# Nanobody variants against a peroxiredoxin

The target is glutathione-dependent peroxiredoxin from Alphaproteobacteria.

Target sequence: MVEIIKAGDSLPDVAVKAIVKDEIKDIKLSLLFADHSLMHPKNKKIVLFSVPGAFTPTCSAKHLPGFLTYASAFKEKKIDDIVCLSVNDPFVMKAWCDANKAGNDIIFIADGNATLSKSIGLTFDGSMYSLGERSQRFAMVLDGLKVEKLFVEKPGVFDVSSAQKVLASLV

Starting nanobody, numbered sequentially along the chain: QLQLVESGGGLVQAGGSMRLSCAASGSISDYGMGWHRQAPGKQRELVAAILGSITGYDDSVKGRFTISRDNTKNTVYLQMNSLKVEDTAVYYCARTKEDFGQPAYWGQGTQVTVSS

Here is the predicted structure of the unmutated complex.
Amino acid sequence: MVEIIKAGDSLPDVAVKAIVKDEIKDIKLSLLFADHSLMHPKNKKIVLFSVPGAFTPTCSAKHLPGFLTYASAFKEKKIDDIVCLSVNDPFVMKAWCDANKAGNDIIFIADGNATLSKSIGLTFDGSMYSLGERSQRFAMVLDGLKVEKLFVEKPGVFDVSSAQKVLASLV
Amino acid sequence: QLQLVESGGGLVQAGGSMRLSCAASGSISDYGMGWHRQAPGKQRELVAAILGSITGYDDSVKGRFTISRDNTKNTVYLQMNSLKVEDTAVYYCARTKEDFGQPAYWGQGTQVTVSS
């Protein structure tokens, strides 16, 4: 049984497929979540949210639009990037990003093999809906790879991981 | 509060058919709907689910049961064909709080008894 990640733990430094400014990249999380413009790379402050699937009803109607609406407010709170994680292939994630015109506001991680989601213990079995194994709905505040805050939804709920709730948690 | 009311259960012989209905007091269109069953002394188990046009079935009922819905009537159906004695259970209709996940709202159940 994979242990569920908690605040104070670090994300594993796995390679991911990410959509960054409309381009699909293969990149390690440590590189994605750091500012490399300096002699010594500096950790980024990240808000990451995870959805059960691109194009699914709540994800498309509520979760992603919330983070797009509040993107400027997160920047004012010194969040460097907003990241969306889903267990989808990079072609689906790119299409979803394009459909929402999100390429300038949100980095998308296509966790298509569920490698990252499994490693942090935040998956669910979506087989009854022909989704297969998917990531749970959650949000995190990260300092580089370190989890500072974690907001995991109970199954079938959308509440604590919303942009409004995560933004309210930032002082 | 959303109410779910099942109907259509009863006694049927093995090999027979039965259709269950679940009337909801509110909208079902954006939510996961499901039929669960609980046999005596057993855990409640999900046997069929629907979200939009996507349907799913437990292996024990595939090819025999069909879930469907009428969003204009806020009603979910379970057509059960080729019934077996092991299908005997109380059948519950359920709705999720969001599009999928664990059920948040349950009906009171309807008994299905399959005799040999």

All structures and binding effects here are computed predictions, and none of these nanobodies has been made or tested.

## CDR2 and CDR3 around target M128 and Y129

Q: What does T to I at position 55 of the binder's CDR2 do?

A: The predicted effect is negative, so the starting design remains the parent sequence. Binder T55 only grazes target M128 and S130. With isoleucine, the nanobody cannot be placed reliably on the target, leaving no new contacts to explain the loss.

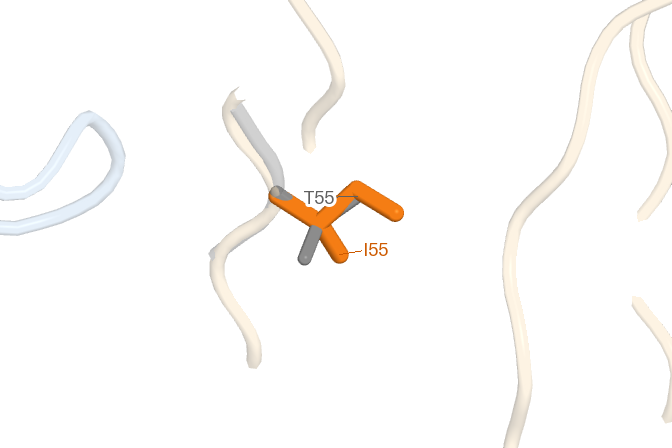
T to I at binder position 55, old side chain gray and new orange; target residues, otherwise blue, are too distant to appear. Only one of the repeated predictions is pictured each time, with dashes for its possible hydrogen bonds; the discussion ignores those that don't recur across predictions.

Q: How does T to V at position 96, in CDR3, compare?

A: It scores level with the parent sequence and is not kept. Both of these similarly shaped side chains just brush target Y129, suggesting that the threonine hydroxyl contributes little. Binder F100 gains contact with target F124, without evident benefit.

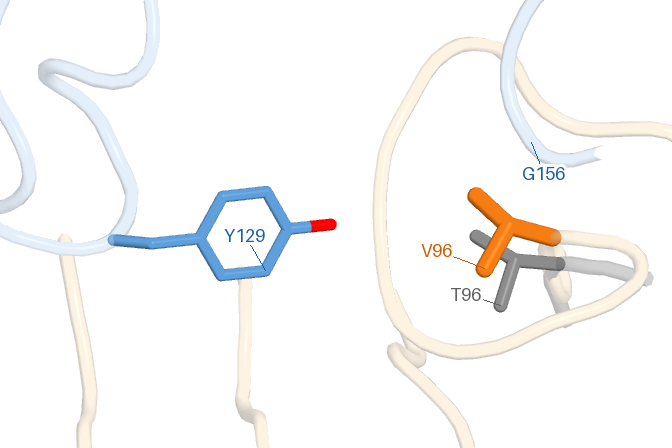
T to V at binder position 96, with target Y129 and G156.

Q: What follows from F to M at position 100, in CDR3?

A: This replacement is expected to reduce affinity and is dropped. The ring of binder F100 nestles among target P52, T56, Y129 and L131, while the methionine candidate has no dependable binding geometry. A slender, flexible chain may fill this largely nonpolar patch less well.

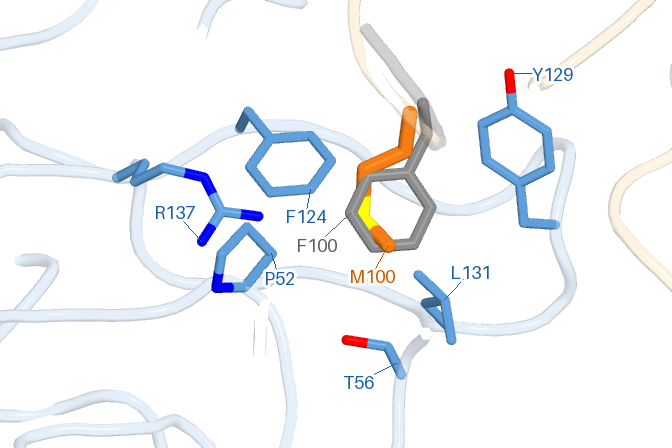
F to M at binder position 100, with target P52, T56, F124, Y129, L131 and R137.

Q: What about T to N at position 55?

A: Asparagine is predicted to be tolerated, with no gain, so threonine stays. Faint contact with target M128 persists and that with S130 disappears. Given the isoleucine result, this peripheral site may prefer a small polar residue.

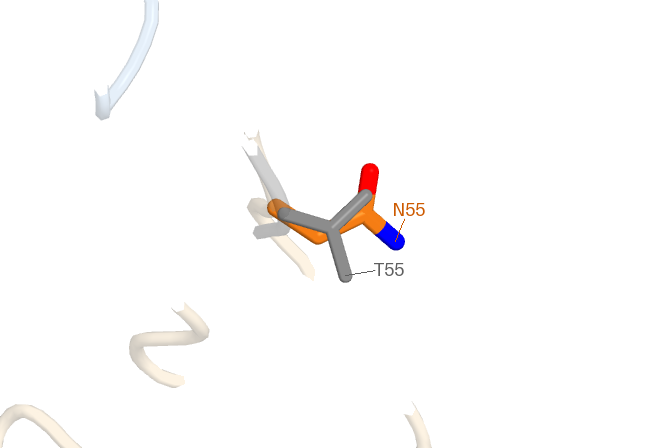
T to N at binder position 55, with no target residue near enough to draw.

Q: What is the effect of D to I at position 58, in CDR2?

A: The modelled interaction gets stronger, and I58 enters the parent sequence. Old and new residues both only skim target M128, so the contacts do not explain the gain. Removing a negative charge near a nonpolar methionine is one possible reason.

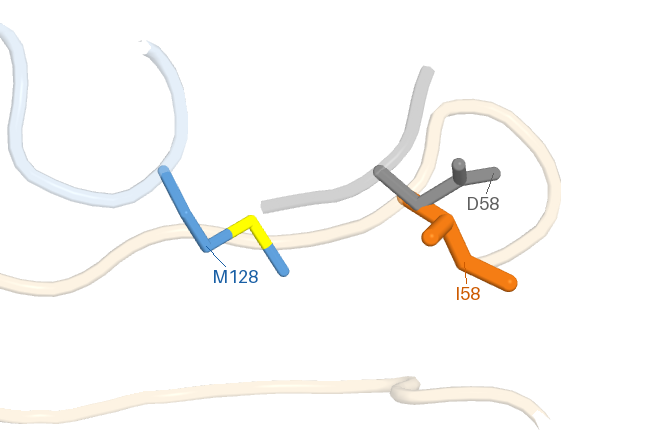
D to I at binder position 58, with target M128.

Q: How does the binder respond to L to K at position 51, in CDR2?

A: Lysine is predicted to be severely damaging, and leucine is retained. Binder L51 rests against target Y129, whereas the lysine candidate yields no trustworthy arrangement of the complex. Partly burying a charge where leucine meets the aromatic ring is probably costly.

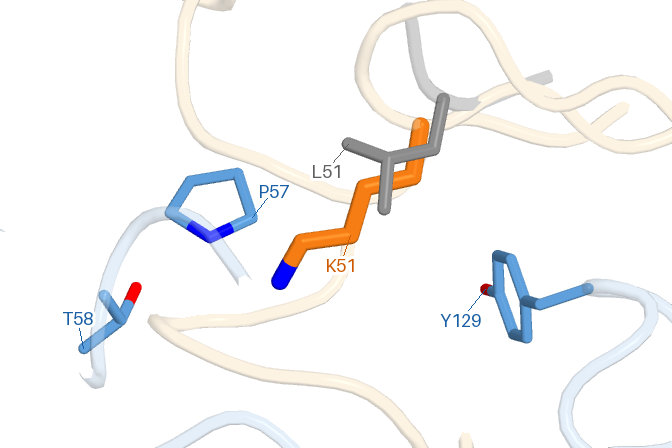
L to K at binder position 51, with target P57, T58 and Y129.

## The target's P155 loop and M128

Q: What happens when CDR3 takes both K to L at position 97 and Q to R at position 102?

A: The candidate scores below the parent sequence, and neither replacement is kept. Binder K97 lightly touches target G156, while L97 lies against target V157. At binder position 102, both glutamine and arginine contact target P155. These contacts show no clear cause, and neither replacement can be blamed individually.

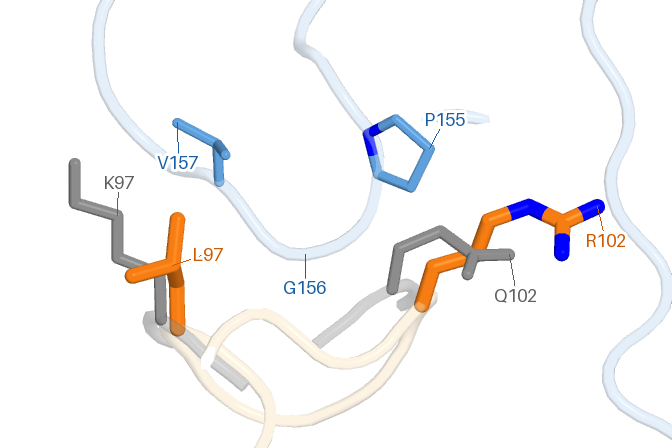
K to L at binder position 97 and Q to R at position 102, with target P155, G156 and V157.

Q: What comes of pairing G to A at position 32, in CDR1, with G to H at position 56, in CDR2?

A: The pair is expected to enhance affinity, and both replacements carry forward. Binder A32, like glycine, hardly reaches target Y129, but H56 settles against target M128, which G56 only grazes. Elsewhere, binder L46, F100 and Q102 lose their packing against target M128, T56 and P155, respectively. The histidine ring plausibly gives the methionine a broader surface to lie on, although its contribution cannot be separated from alanine's.

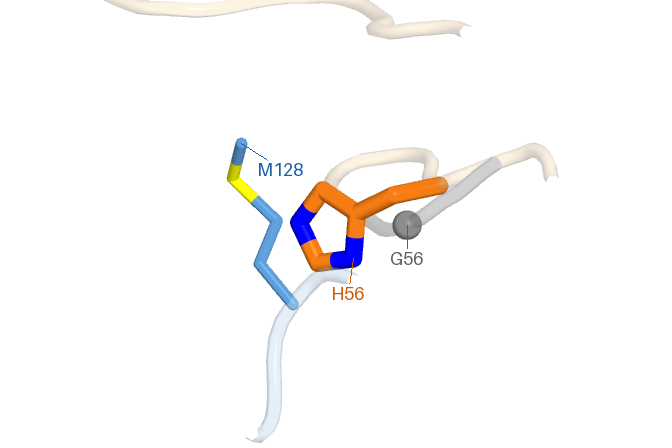
G to H at binder position 56, with target M128.

Q: How does K to S at position 97 fare?

A: The modelled interaction gets weaker, so lysine stays. Serine turns a marginal contact with target G156 into a hydrogen bond to its backbone, while binder F100 trades target F124 for T56. A new hydrogen bond need not be a net gain, since its partners must give up bonds to water, and the shift around F100 may also matter.

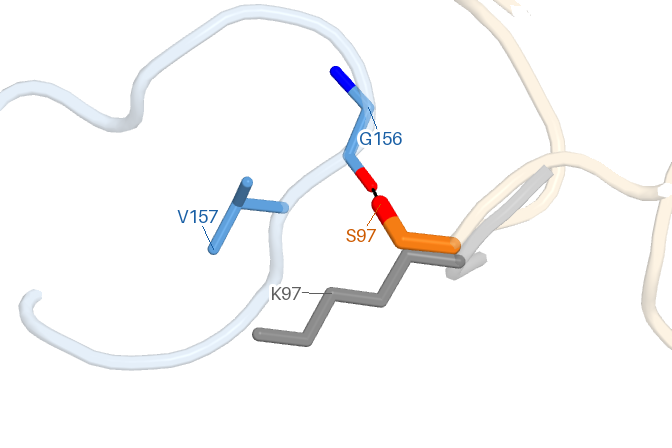
K to S at binder position 97, with target G156 and V157.

Q: What does Q to P at position 102 do?

A: Proline is predicted to be advantageous and joins the parent sequence. Binder Q102 has no persistent partner at this stage, whereas P102 sits against target P155. Binder D99 also gains a hydrogen bond to target T58 and loses a salt bridge to target R137. Proline restricts the backbone, so it may steady CDR3 as well as offer a nonpolar ring.

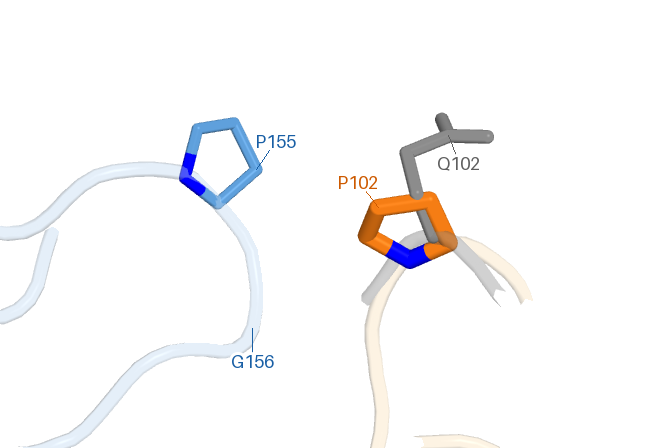
Q to P at binder position 102, with target P155 and G156.

## The CDR3 loop and the CDR2 face

Q: What is the result of F to L at position 100?

A: The predicted effect is neutral, and phenylalanine remains. Leucine preserves the contacts with target P52, Y129 and L131, giving up F124. An aromatic ring therefore seems optional, and branched leucine may match this patch better than the more flexible methionine. Binder D99 also regains its salt bridge to target R137.

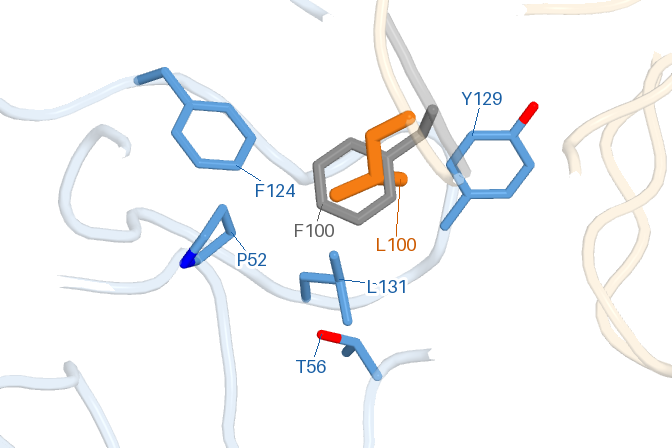
F to L at binder position 100, with target P52, T56, F124, Y129 and L131.

Q: How do H to W at position 56 and D to L at position 99 perform together?

A: They score far below the parent sequence and are discarded. In the parent, binder H56 meets target M128, while D99 lies against target P57 and T58 and hydrogen-bonds with T58, including its backbone. The candidate has no reliable placement. Leucine's side chain cannot form hydrogen bonds, which suggests a cause, but this pair alone cannot establish it.

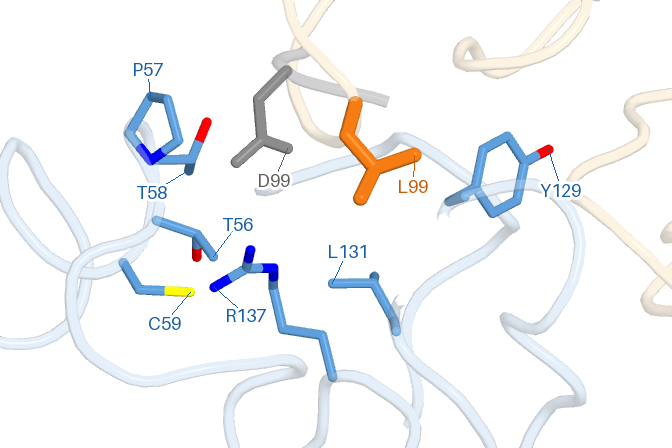
D to L at binder position 99, with target residues including P57, T58, C59 and R137.

Q: What about P to E at position 102?

A: Glutamate is expected to reduce affinity, so proline stays. The packing against target P155 disappears with no lasting contact in its place, and binder D99 loses a hydrogen bond to target T58. This fits the idea that proline helps organize the loop.

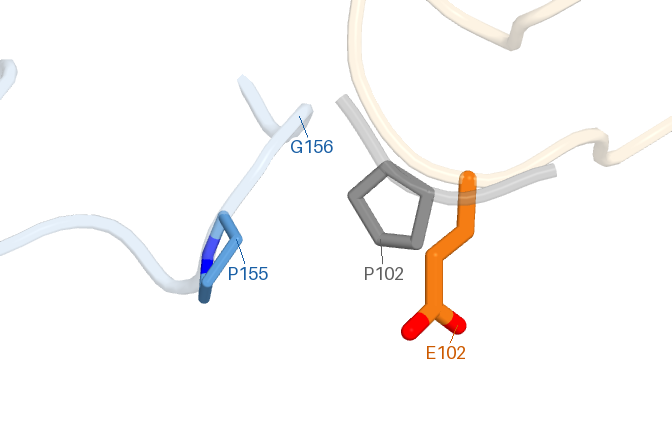
P to E at binder position 102, with target P155 and G156.

Q: What happens with I to F at position 54, in CDR2?

A: The predicted effect is strongly negative, and the parent sequence stands. Binder I54 leans on target Y129, but phenylalanine finds no stable contact. That tyrosine also loses binder A49 and meets A32 instead. The larger ring probably fits poorly, so nonpolar character alone seems insufficient.

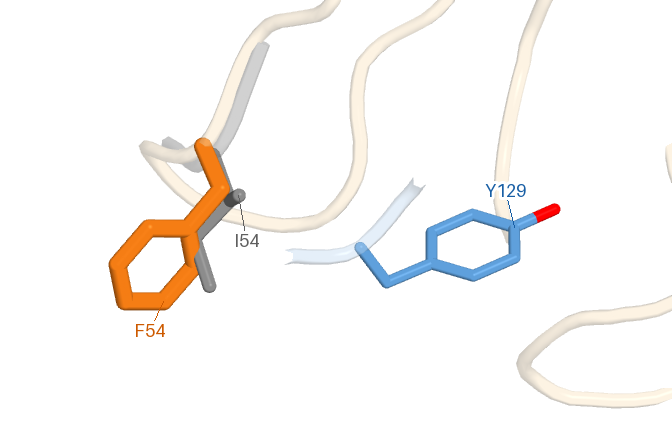
I to F at binder position 54, with target Y129.

Q: What follows from L to V at position 51 together with I to P at position 54?

A: The modelled interaction gets much weaker, and neither is kept. Binder V51 retains target Y129 and adds P57, but P54 loses isoleucine's hold on Y129, which again exchanges binder A49 for A32. Binder D99 gains a salt bridge to target R137, and F100 swaps target F124 for T56. Disturbed packing around Y129 is a plausible cause, though the two replacements are not separated.

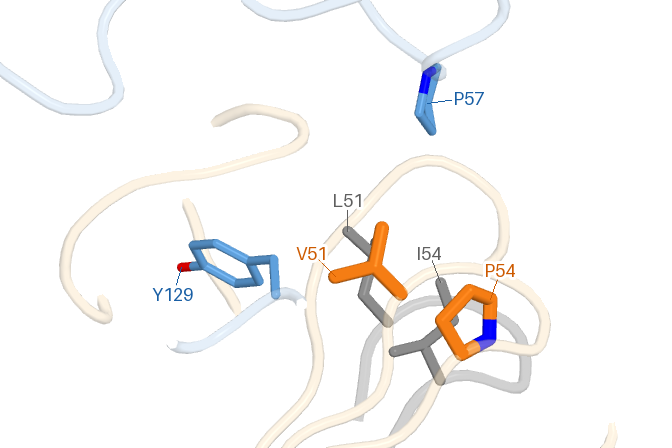
L to V at binder position 51 and I to P at position 54, with target P57 and Y129.

Q: How does H to W at position 56 fare alone?

A: Tryptophan is predicted to be tolerated without advantage, so histidine remains. Either ring lies against target M128. This points to D to L at position 99 as the likely source of the earlier pair's large loss.

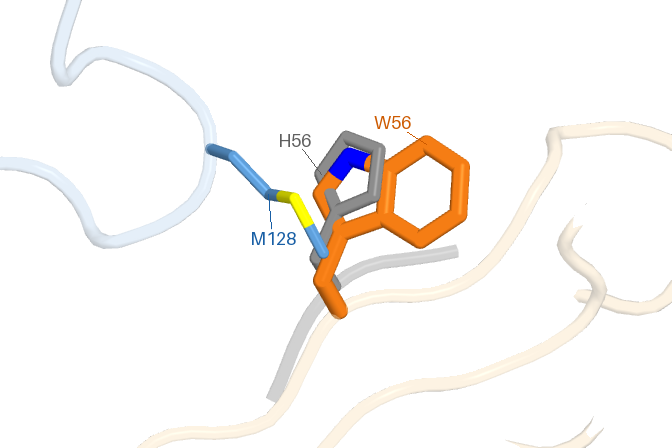
H to W at binder position 56, with target M128.

Q: What do H to G at position 56 and P to Q at position 102 do together?

A: They are expected to reduce affinity sharply, and the parent sequence is unchanged. Glycine leaves only a trace of the contact with target M128. Glutamine still reaches target P155, so that contact alone seems not to explain proline's advantage. New contacts from binder A32, D99 and F100 to target Y129, R137 and T56, respectively, do not compensate. Losing both a ring surface and loop rigidity may account for the drop.

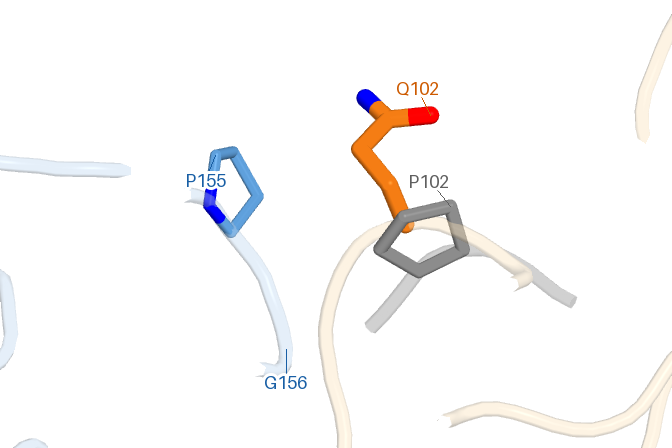
P to Q at binder position 102, with target P155 and G156.

## The whole interface

The best design carries G to A at position 32, G to H at position 56, D to I at position 58 and Q to P at position 102. It scores far above the starting nanobody, and its interface is predicted with moderate confidence.

Final sequence: QLQLVESGGGLVQAGGSMRLSCAASGSISDYAMGWHRQAPGKQRELVAAILGSITHYIDSVKGRFTISRDNTKNTVYLQMNSLKVEDTAVYYCARTKEDFGPPAYWGQGTQVTVSS

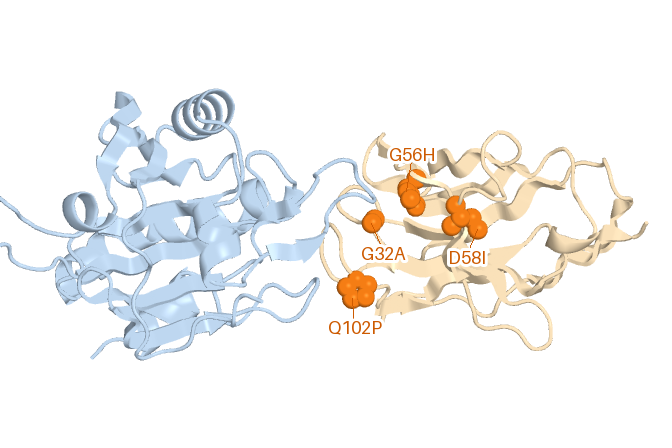
The final complex, with the target pale blue, the binder pale orange and side chains that differ from the start as orange spheres.

In CDR2, the predictions favor aliphatic side chains around target Y129, supplied by binder A49, L51 and I54. Beside target M128, which framework L46 also contacts, they favor a histidine or tryptophan ring at binder position 56 and isoleucine over aspartate at 58.

In CDR3, they favor phenylalanine or leucine at position 100 against target P52, Y129 and L131, aspartate at 99 to hydrogen-bond with target T58, lysine at 97, and proline at 102 beside target P155. Binder E98, never varied, forms a salt bridge with target K62 and a hydrogen bond with T58, and lies along target G156 to F158.

The predictions argue against lysine at binder position 51, phenylalanine at 54 and probably leucine at 99, and less strongly against isoleucine at 55, serine at 97, methionine at 100 and glutamate at 102. An added contact is best judged together with what changes around it.